Interviewer: This site mixes oily side chains with acidic ones across helices and a loop, so a binder has to cover the greasy parts without stranding charges. The target is an archaeal HEPN domain-containing protein, and the binder is a nanobody, numbered sequentially along its chain.

The target sequence is: MCLAEVERCFNKGLLQKRGPSIDLARKSIRQADIFLKDAGKLIDSDMTRMSVLALYNAFFHAARALLFKDGIKERSHFCVARYVESEYVLNNRLDKRFVLFLDSLRDMRHNTQYSLDFVEVDEDLNIIYNTCLEFIGEMKKLIE

The starting nanobody is: EVQLVESGGGLVQAGGSLRLSCVASGIILLPHKIAWYRQPPGNERDWVATIKLGGTDYADSVKGRFTVSRDNAKNTLYLQMNSLEPEDTATYYCWDEDSEIWGQGTLVTVSS

This is the structural model for those sequences.
């Protein structure tokens, strides 16, 4: 259950309460925009492994904006996803698919860095890119 | 609402091939962890294969004979089954791990 997972994150200090900052939230969104722009160039250049890393970072920094807005410091990427799921998806403030993409990309990033058998998925990369653009748009709305 | 609908089952002779489809609605398949399972007559459901973003995995009994693929435009998962054996006779199901939804299944019968 995702509520139990986010509670464990706080209990283990992998999420910590901090002072909220809209300024840091906006900076995080700008980082997401930069990573997404980089991902687009990497996809266009057939640099698949690097594009996966850039796409994940774009998603991650977009999600992290909500943590900055809410005054949460993360020490685990897994716990960022759990926080967003618990506080936004389950409260019908964000479509579930965005957290599923975030989780899936985290796993795919690991395979890109460590797997000897990584396989290219160019069609998937374009769909992921467009989904990330949409996600950043939703994050901009949510932090206002 | 999430729905998975399998099709493509039927009667095929040993050594033959068959392609199963799993059409999804209510979700976009791409980020989902989807598995194929099969239930031989009178037995429990057995894991066959899983597809997720960036990878696939297969049960030892089907490696080299079965291939999972995804068509994003049709939001459809495929199971290509080659070199079929009578032991592959089962009802085949797709399972979305993330929504915990099963399809209704499609029967595959492999005759000698």
């Amino acid at each position: 259950m995702c509520l139990a997972e986010v509670e464990r994150c706080f209990n283990k200090g992998l999420l910590q309460k901090r002072g909220p900052s809209i300024d840091l939230a906006r900076k995080s969104i700008r980082q997401a925009d930069i990573f997404l722009k980089d991902a687009g160039k990497l996809i266009d250049s057939d640099m698949t492994r690097m594009s996966v890393l850039a796409l994940y970072n774009a998603f991650f920094h977009a999600a992290r904006a909500l943590l900055f807005k809410d005054g949460i410091k993360e020490r685990s990427h897994f716990c960022v996803a759990r926080y967003v799921e618990s506080e936004y998806v389950l409260n019908n403030r964000l479509d579930k698919r965005f957290v599923l993409f975030l989780d899936s990309l985290r796993d795919m990033r690991h395979n890109t860095q460590y797997s000897l058998d990584f396989v290219e998925v160019d069609e998937d990369l374009n769909i992921i890119y467009n989904t990330c653009l949409e996600f950043i748009g939703e994050m901009k709305k949510l932090i206002e | 609402e999430v729905q998975l609908v399998e099709s493509g089952g039927g009667l095929v002779q040993a050594g033959g091939s068959l392609r199963l489809s799993c059409v999804a609605s209510g979700i976009i398949l791409l980020p989902h962890k989807i598995a194929w399972y099969r239930q031989p007559p009178g037995n429990e459901r057995d894991w066959v294969a899983t597809i997720k973003l960036g990878g696939t995995d297969y049960a030892d009994s089907v490696k080299g004979r079965f291939t999972v693929s995804r068509d994003n435009a049709k939001n459809t998962l495929y199971l290509q089954m080659n070199s079929l054996e009578p032991e592959d006779t089962a009802t085949y199901y797709c399972w979305d791990e993330d929504s915990e939804i099963w399809g209704q299944g499609t029967l595959v019968t492999v005759s000698s």

How do they meet?

Designer: All structures and outcomes here are computed, not measured, and may be mistaken. In CDR1, the binder's L30, P31 and H32 cover a patch including the target's L100, F101 and I127, and D98 in CDR3 also touches L100. L53 in CDR2 rests against the target's S104, M108 and I128. Framework residues R70 and N72 hold the target's D124 through a salt bridge and a hydrogen bond.

Interviewer: Do T56I and D57K together, in CDR2, give better affinity than the starting design has?

Designer: Yes, better predicted affinity. Neither original residue has a steady contact. Now I56 lies against the target's V121 and makes a backbone hydrogen bond with V119, while K57 touches F118 and forms a salt bridge with D117. The binder shifts, giving up its D124 contacts, and its G54 bonds to the backbone of V121. A hydrophobe and a positive charge plausibly suit this oily, acidic loop, though I cannot divide the credit. This candidate becomes the current lead.

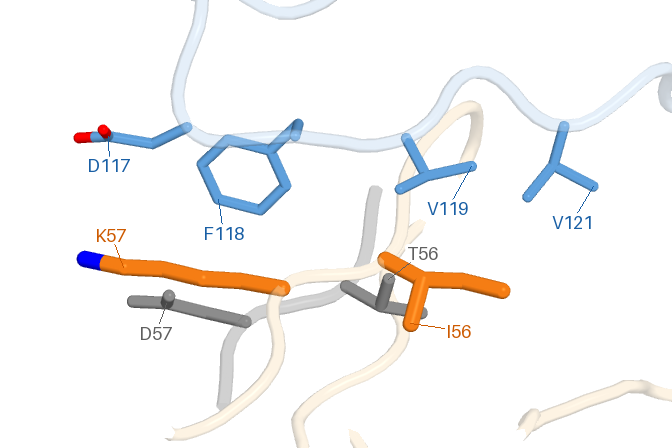
T56I and D57K beside D117, F118, V119 and V121, with old side chains gray, new ones orange and target residues blue. Throughout, dashed lines are the polar contacts of just the one model drawn; the description keeps to bonds found in a majority of the models.

Interviewer: How would you classify the effect of K52L, also in CDR2, on binding?

Designer: Predicted binding is greatly decreased. K52 pairs with the target's D107 and touches F118. Leucine keeps only the F118 contact, and the binder's K57 loses its salt bridge too. The charge appears to matter, so K52 stays.

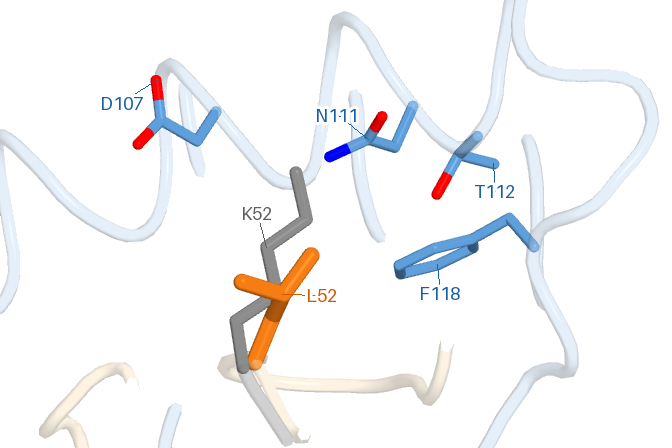
K52L with the target's D107, N111, T112 and F118.

Interviewer: Do G55K and I56F in CDR2 improve recognition of the target?

Designer: No, modelled recognition worsens sharply. G55 grazes the target's F118, V119 and V121, whereas lysine grazes N111 and Y114. F56 loses both the backbone bond and the packing that isoleucine had, and the binder slides back to its early D124 contacts. The added bulk may not fit, but either substitution could be responsible.

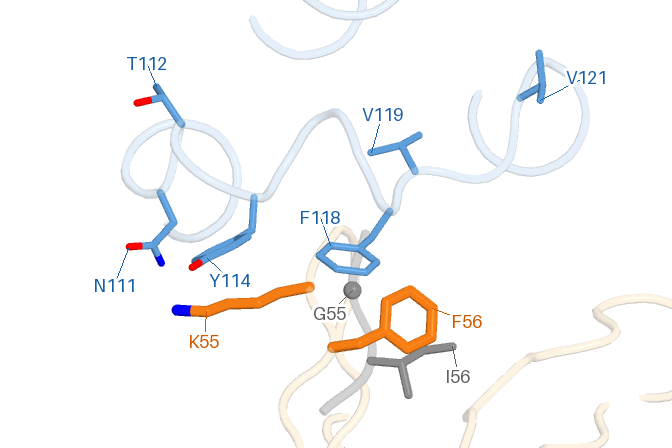
G55K and I56F near the target's N111, Y114, F118, V119 and V121.

Interviewer: Is the K57L candidate going to bind worse?

Designer: Yes, worse by prediction. Lysine reaches the target's D117 and F118, while leucine finds no lasting partner, and the pose again falls back toward D124. That suggests the lysine helps hold CDR2 on the target's loop in a way an oily side chain alone cannot.

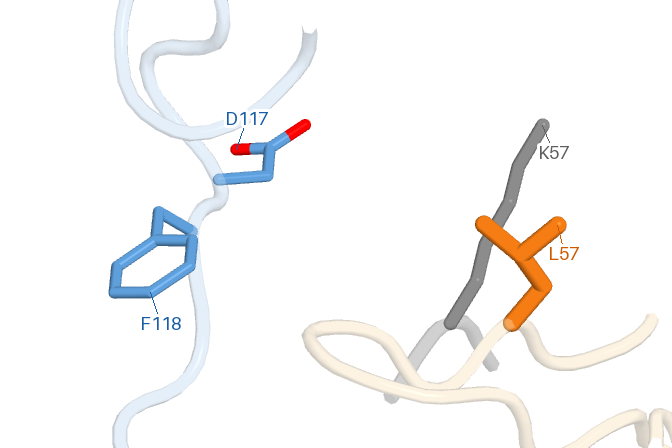
K57L beside the target's D117 and F118.

Interviewer: Does the G55M candidate bind less well than the current lead?

Designer: Yes, it is expected to bind far less well. Methionine exchanges glycine's light touch on the loop for contacts with the target's M108 and Y114, but the binder moves and its G54 loses the backbone bond to V121. Taken with the G55K candidate, this suggests that a long side chain here pries the loops apart.

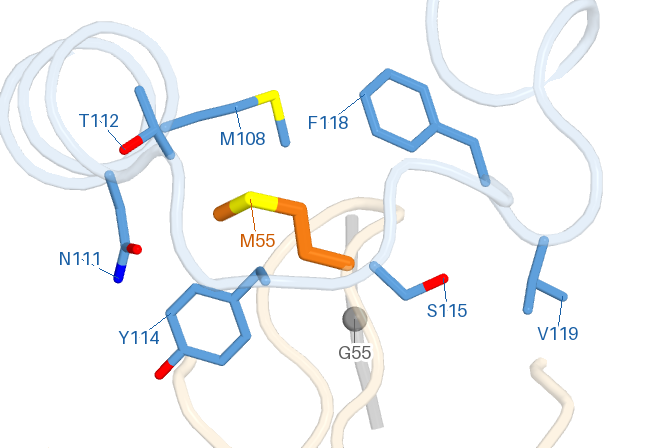
G55M among the target's M108, Y114, F118 and V119.

Interviewer: Does S99D, in CDR3, give better affinity?

Designer: No, computed affinity is about equal. Serine only brushes the target's K96, and aspartate makes a salt bridge with it. Perhaps the pairing just repays the cost of taking both charges from water. The current lead keeps S99.

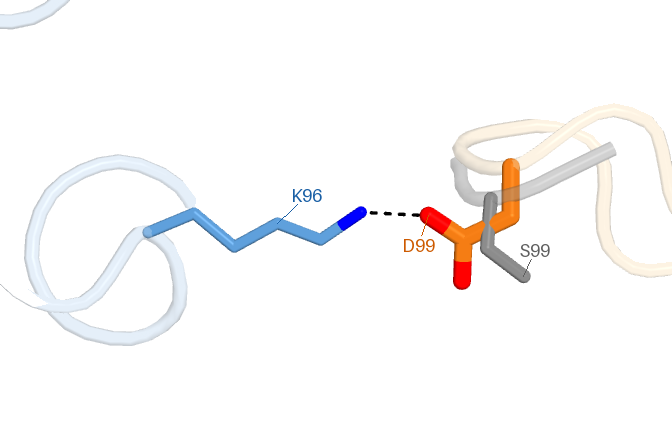
S99D next to the target's K96.

Interviewer: Is binding increased, decreased or unchanged with L30G in CDR1?

Designer: Decreased, and heavily, in the prediction. Leucine sits against the target's F101 and I127, and with glycine the binder has no reliable placement. Removing the side chain probably takes away a hydrophobic anchor and loosens CDR1.

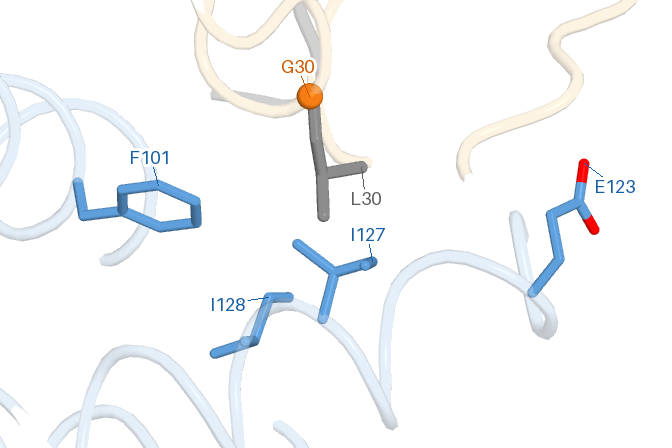
L30G with the target's F101, E123, I127 and I128.

Interviewer: Does L53Q, in CDR2, improve recognition?

Designer: No, predicted recognition is much worse. L53 nestles among the target's S104, L105, M108, E123 and I128, and the glutamine candidate yields no trustworthy arrangement. Glutamine is of broadly similar size, so I suspect its polar amide is unwelcome in this largely oily hollow.

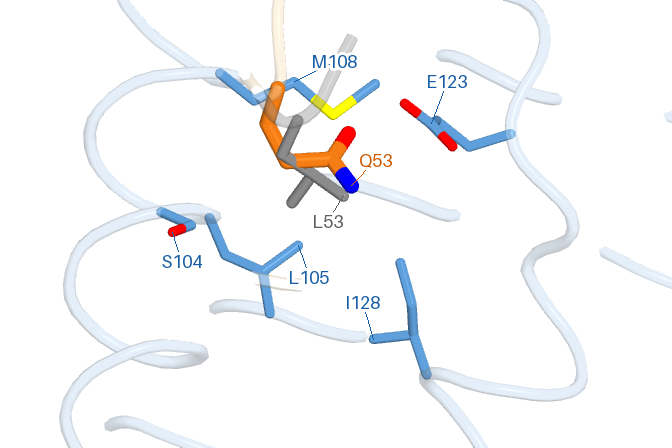
L53Q, laid onto the earlier design's pose, with the target's S104, L105, M108, E123 and I128.

Interviewer: Is S99R going to make binding worse?

Designer: Yes, far worse in the model. Arginine presses against the target's K96, which serine hardly reaches. The binder shifts, and its K52 loses both D107 and F118. Since aspartate is tolerated here, repulsion between positive charges is a reasonable guess, possibly compounded by bulk.

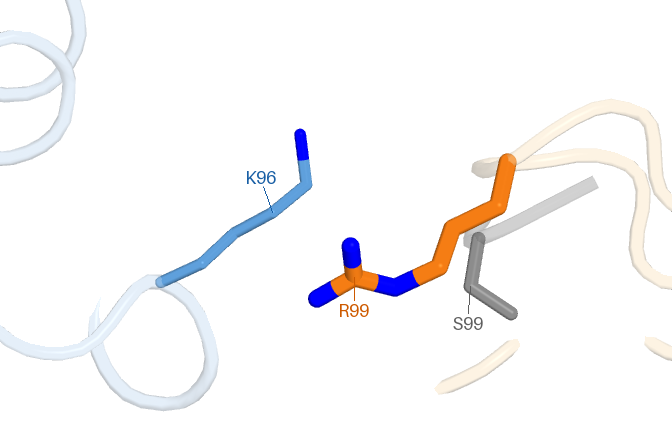
S99R next to the target's K96.

Interviewer: Does the G54L candidate, altered in CDR2, bind less well?

Designer: Yes, predicted binding is much weaker. Glycine's backbone hydrogen-bonds to the target's V121 and E123. Leucine instead touches the target's V52, D124, L125 and I128, while the binder's L53 loses M108 and K57 loses its salt bridge. The new packing seems a poor trade for the close backbone approach that glycine allows.

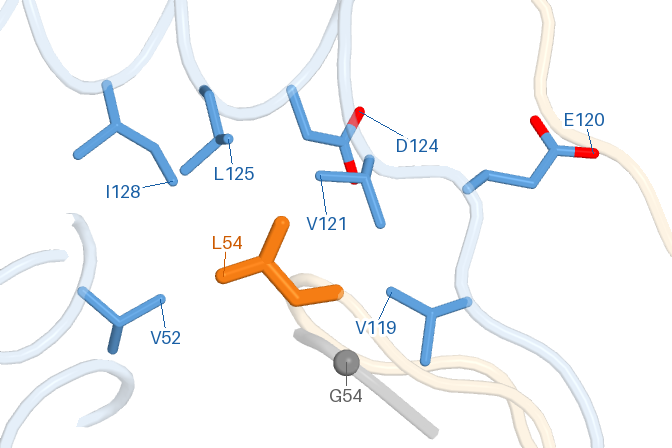
G54L among the target's V52, V121, D124, L125 and I128.

Interviewer: Does L30I give better affinity than the current lead has?

Designer: No, much poorer computed affinity. Isoleucine keeps the target's F101 and I127 and adds D124, but the pose shifts and CDR2 loses contacts with F118, V121 and E123. The two residues are isomers, so shape is the likely cause: isoleucine branches right beside the backbone.

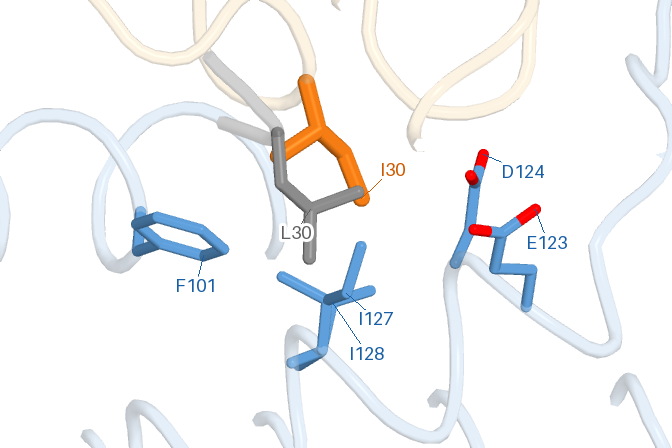
L30I with the target's F101, D124 and I127.

Interviewer: And how would you classify L30S?

Designer: As a large predicted decrease in binding. Leucine's contacts with the target's F101 and I127 give way to no dependable pose at all. Serine is small and polar and, like glycine, presumably leaves that patch uncovered.

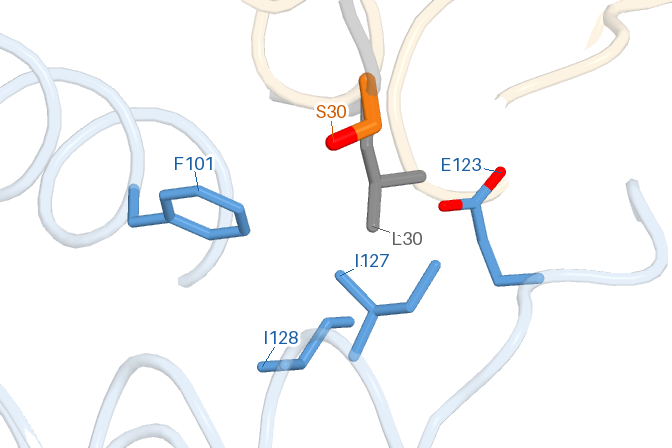
L30S with the target's F101, E123, I127 and I128.

Interviewer: Does L30M improve recognition?

Designer: Yes, modelled recognition improves. Methionine retains leucine's contacts with the target's F101 and I127 and also reaches E123 and I128. Its flexible, unbranched chain seems able to extend along the surface without dislodging CDR2. M30 joins the current lead.

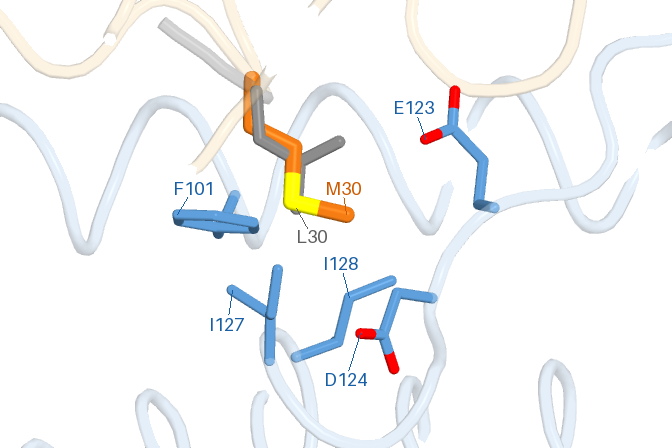
L30M with the target's F101, E123, I127 and I128.

Interviewer: Is the I28F candidate, altered in CDR1, going to bind worse?

Designer: No, it is predicted to bind better. Isoleucine merely skims the target's R97, whereas phenylalanine settles against F101 and I127. The ring probably extends the hydrophobic cover that the binder's M30 provides. F28 is carried forward as well.

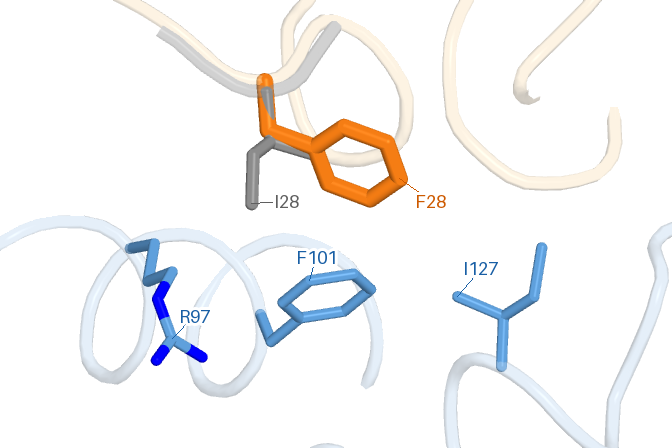
I28F with the target's R97, F101 and I127.

Interviewer: Does P31Q, further along CDR1, bind less well than the current lead?

Designer: Yes, far less well by computation. Proline lies against the target's L100 and F101, and with glutamine no convincing complex emerges. The substitution removes both a compact nonpolar surface and a backbone restraint, and either could matter.

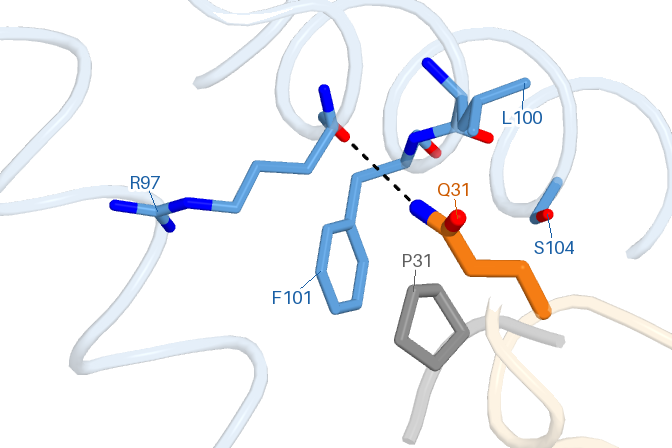
P31Q with the target's R97, L100, F101 and S104.

Interviewer: Do M30F in CDR1 and Y58F in CDR2 together give better affinity?

Designer: No, much poorer predicted affinity. F30 keeps the target's F101, I127 and I128 but drops E123, and F58 loses tyrosine's contact with V119. The binder's F28 also leaves F101, and L53 leaves I128. A rigid ring may crowd its neighbors, or the missing hydroxyl may matter, and this candidate cannot separate the two.

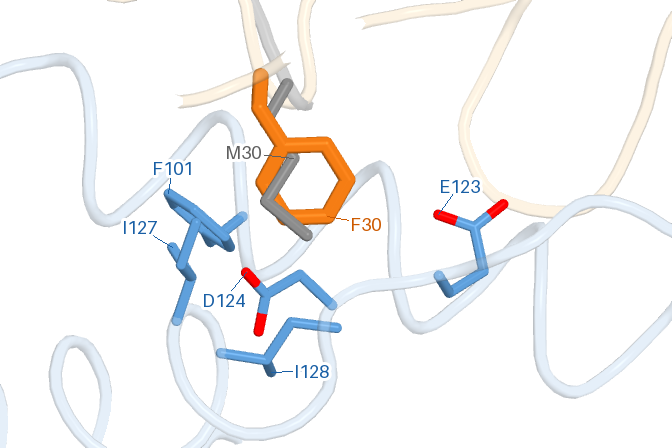
M30F with the target's F101, E123, I127 and I128.

Interviewer: Is binding increased, decreased or unchanged with F28M?

Designer: Essentially unchanged in the prediction. Methionine keeps the target's F101 but loses phenylalanine's contact with I127. Reaching F101 may be what counts, with no need for an aromatic ring. The current lead keeps F28.

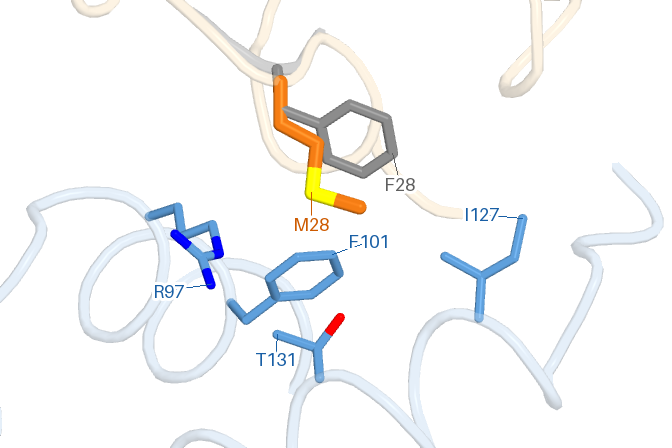
F28M with the target's R97, F101, I127 and T131.

Interviewer: Which design comes out best overall?

Designer: The one carrying I28F, L30M, T56I and D57K, which is predicted to bind far better than the start, with a confidently modelled interface.

Its sequence is: EVQLVESGGGLVQAGGSLRLSCVASGIFLMPHKIAWYRQPPGNERDWVATIKLGGIKYADSVKGRFTVSRDNAKNTLYLQMNSLEPEDTATYYCWDEDSEIWGQGTLVTVSS

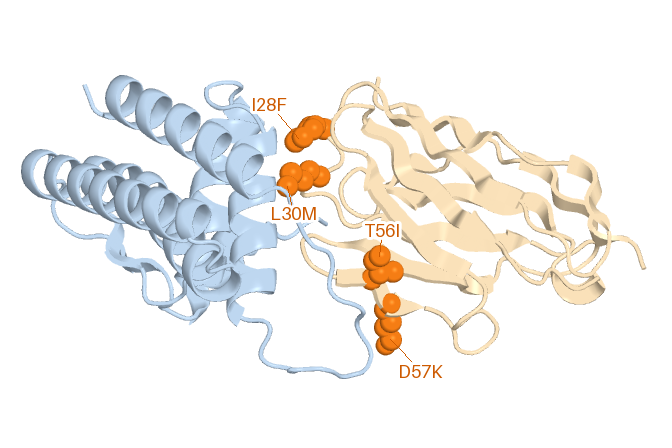
The whole final complex, with the target pale blue, the binder pale orange and side chains that differ from the start as orange spheres.

Interviewer: So what does this target want from a binder?

Designer: The predictions favor hydrophobic cover on the target's helices and a close backbone fit along its loop. Around the target's L100, F101 and I127, they favor phenylalanine or methionine at binder position 28, methionine at 30 and proline at 31. Binder L53 fills the hollow by the target's L105 and M108.

In the rest of CDR2, they favor glycines at 54 and 55, with G54 and I56 bonding to the backbone of the target's V121 and V119. Lysines suit binder positions 52 and 57, facing the target's D107 and D117, although the final model retains only the D107 salt bridge of the two.

They disfavor small residues or isoleucine at binder position 30, glutamine at 31 or 53, bulk at 54 or 55, leucine in place of either lysine, and arginine at 99, beside the target's K96. An extra contact offers little if it pulls CDR2 off the target's loop.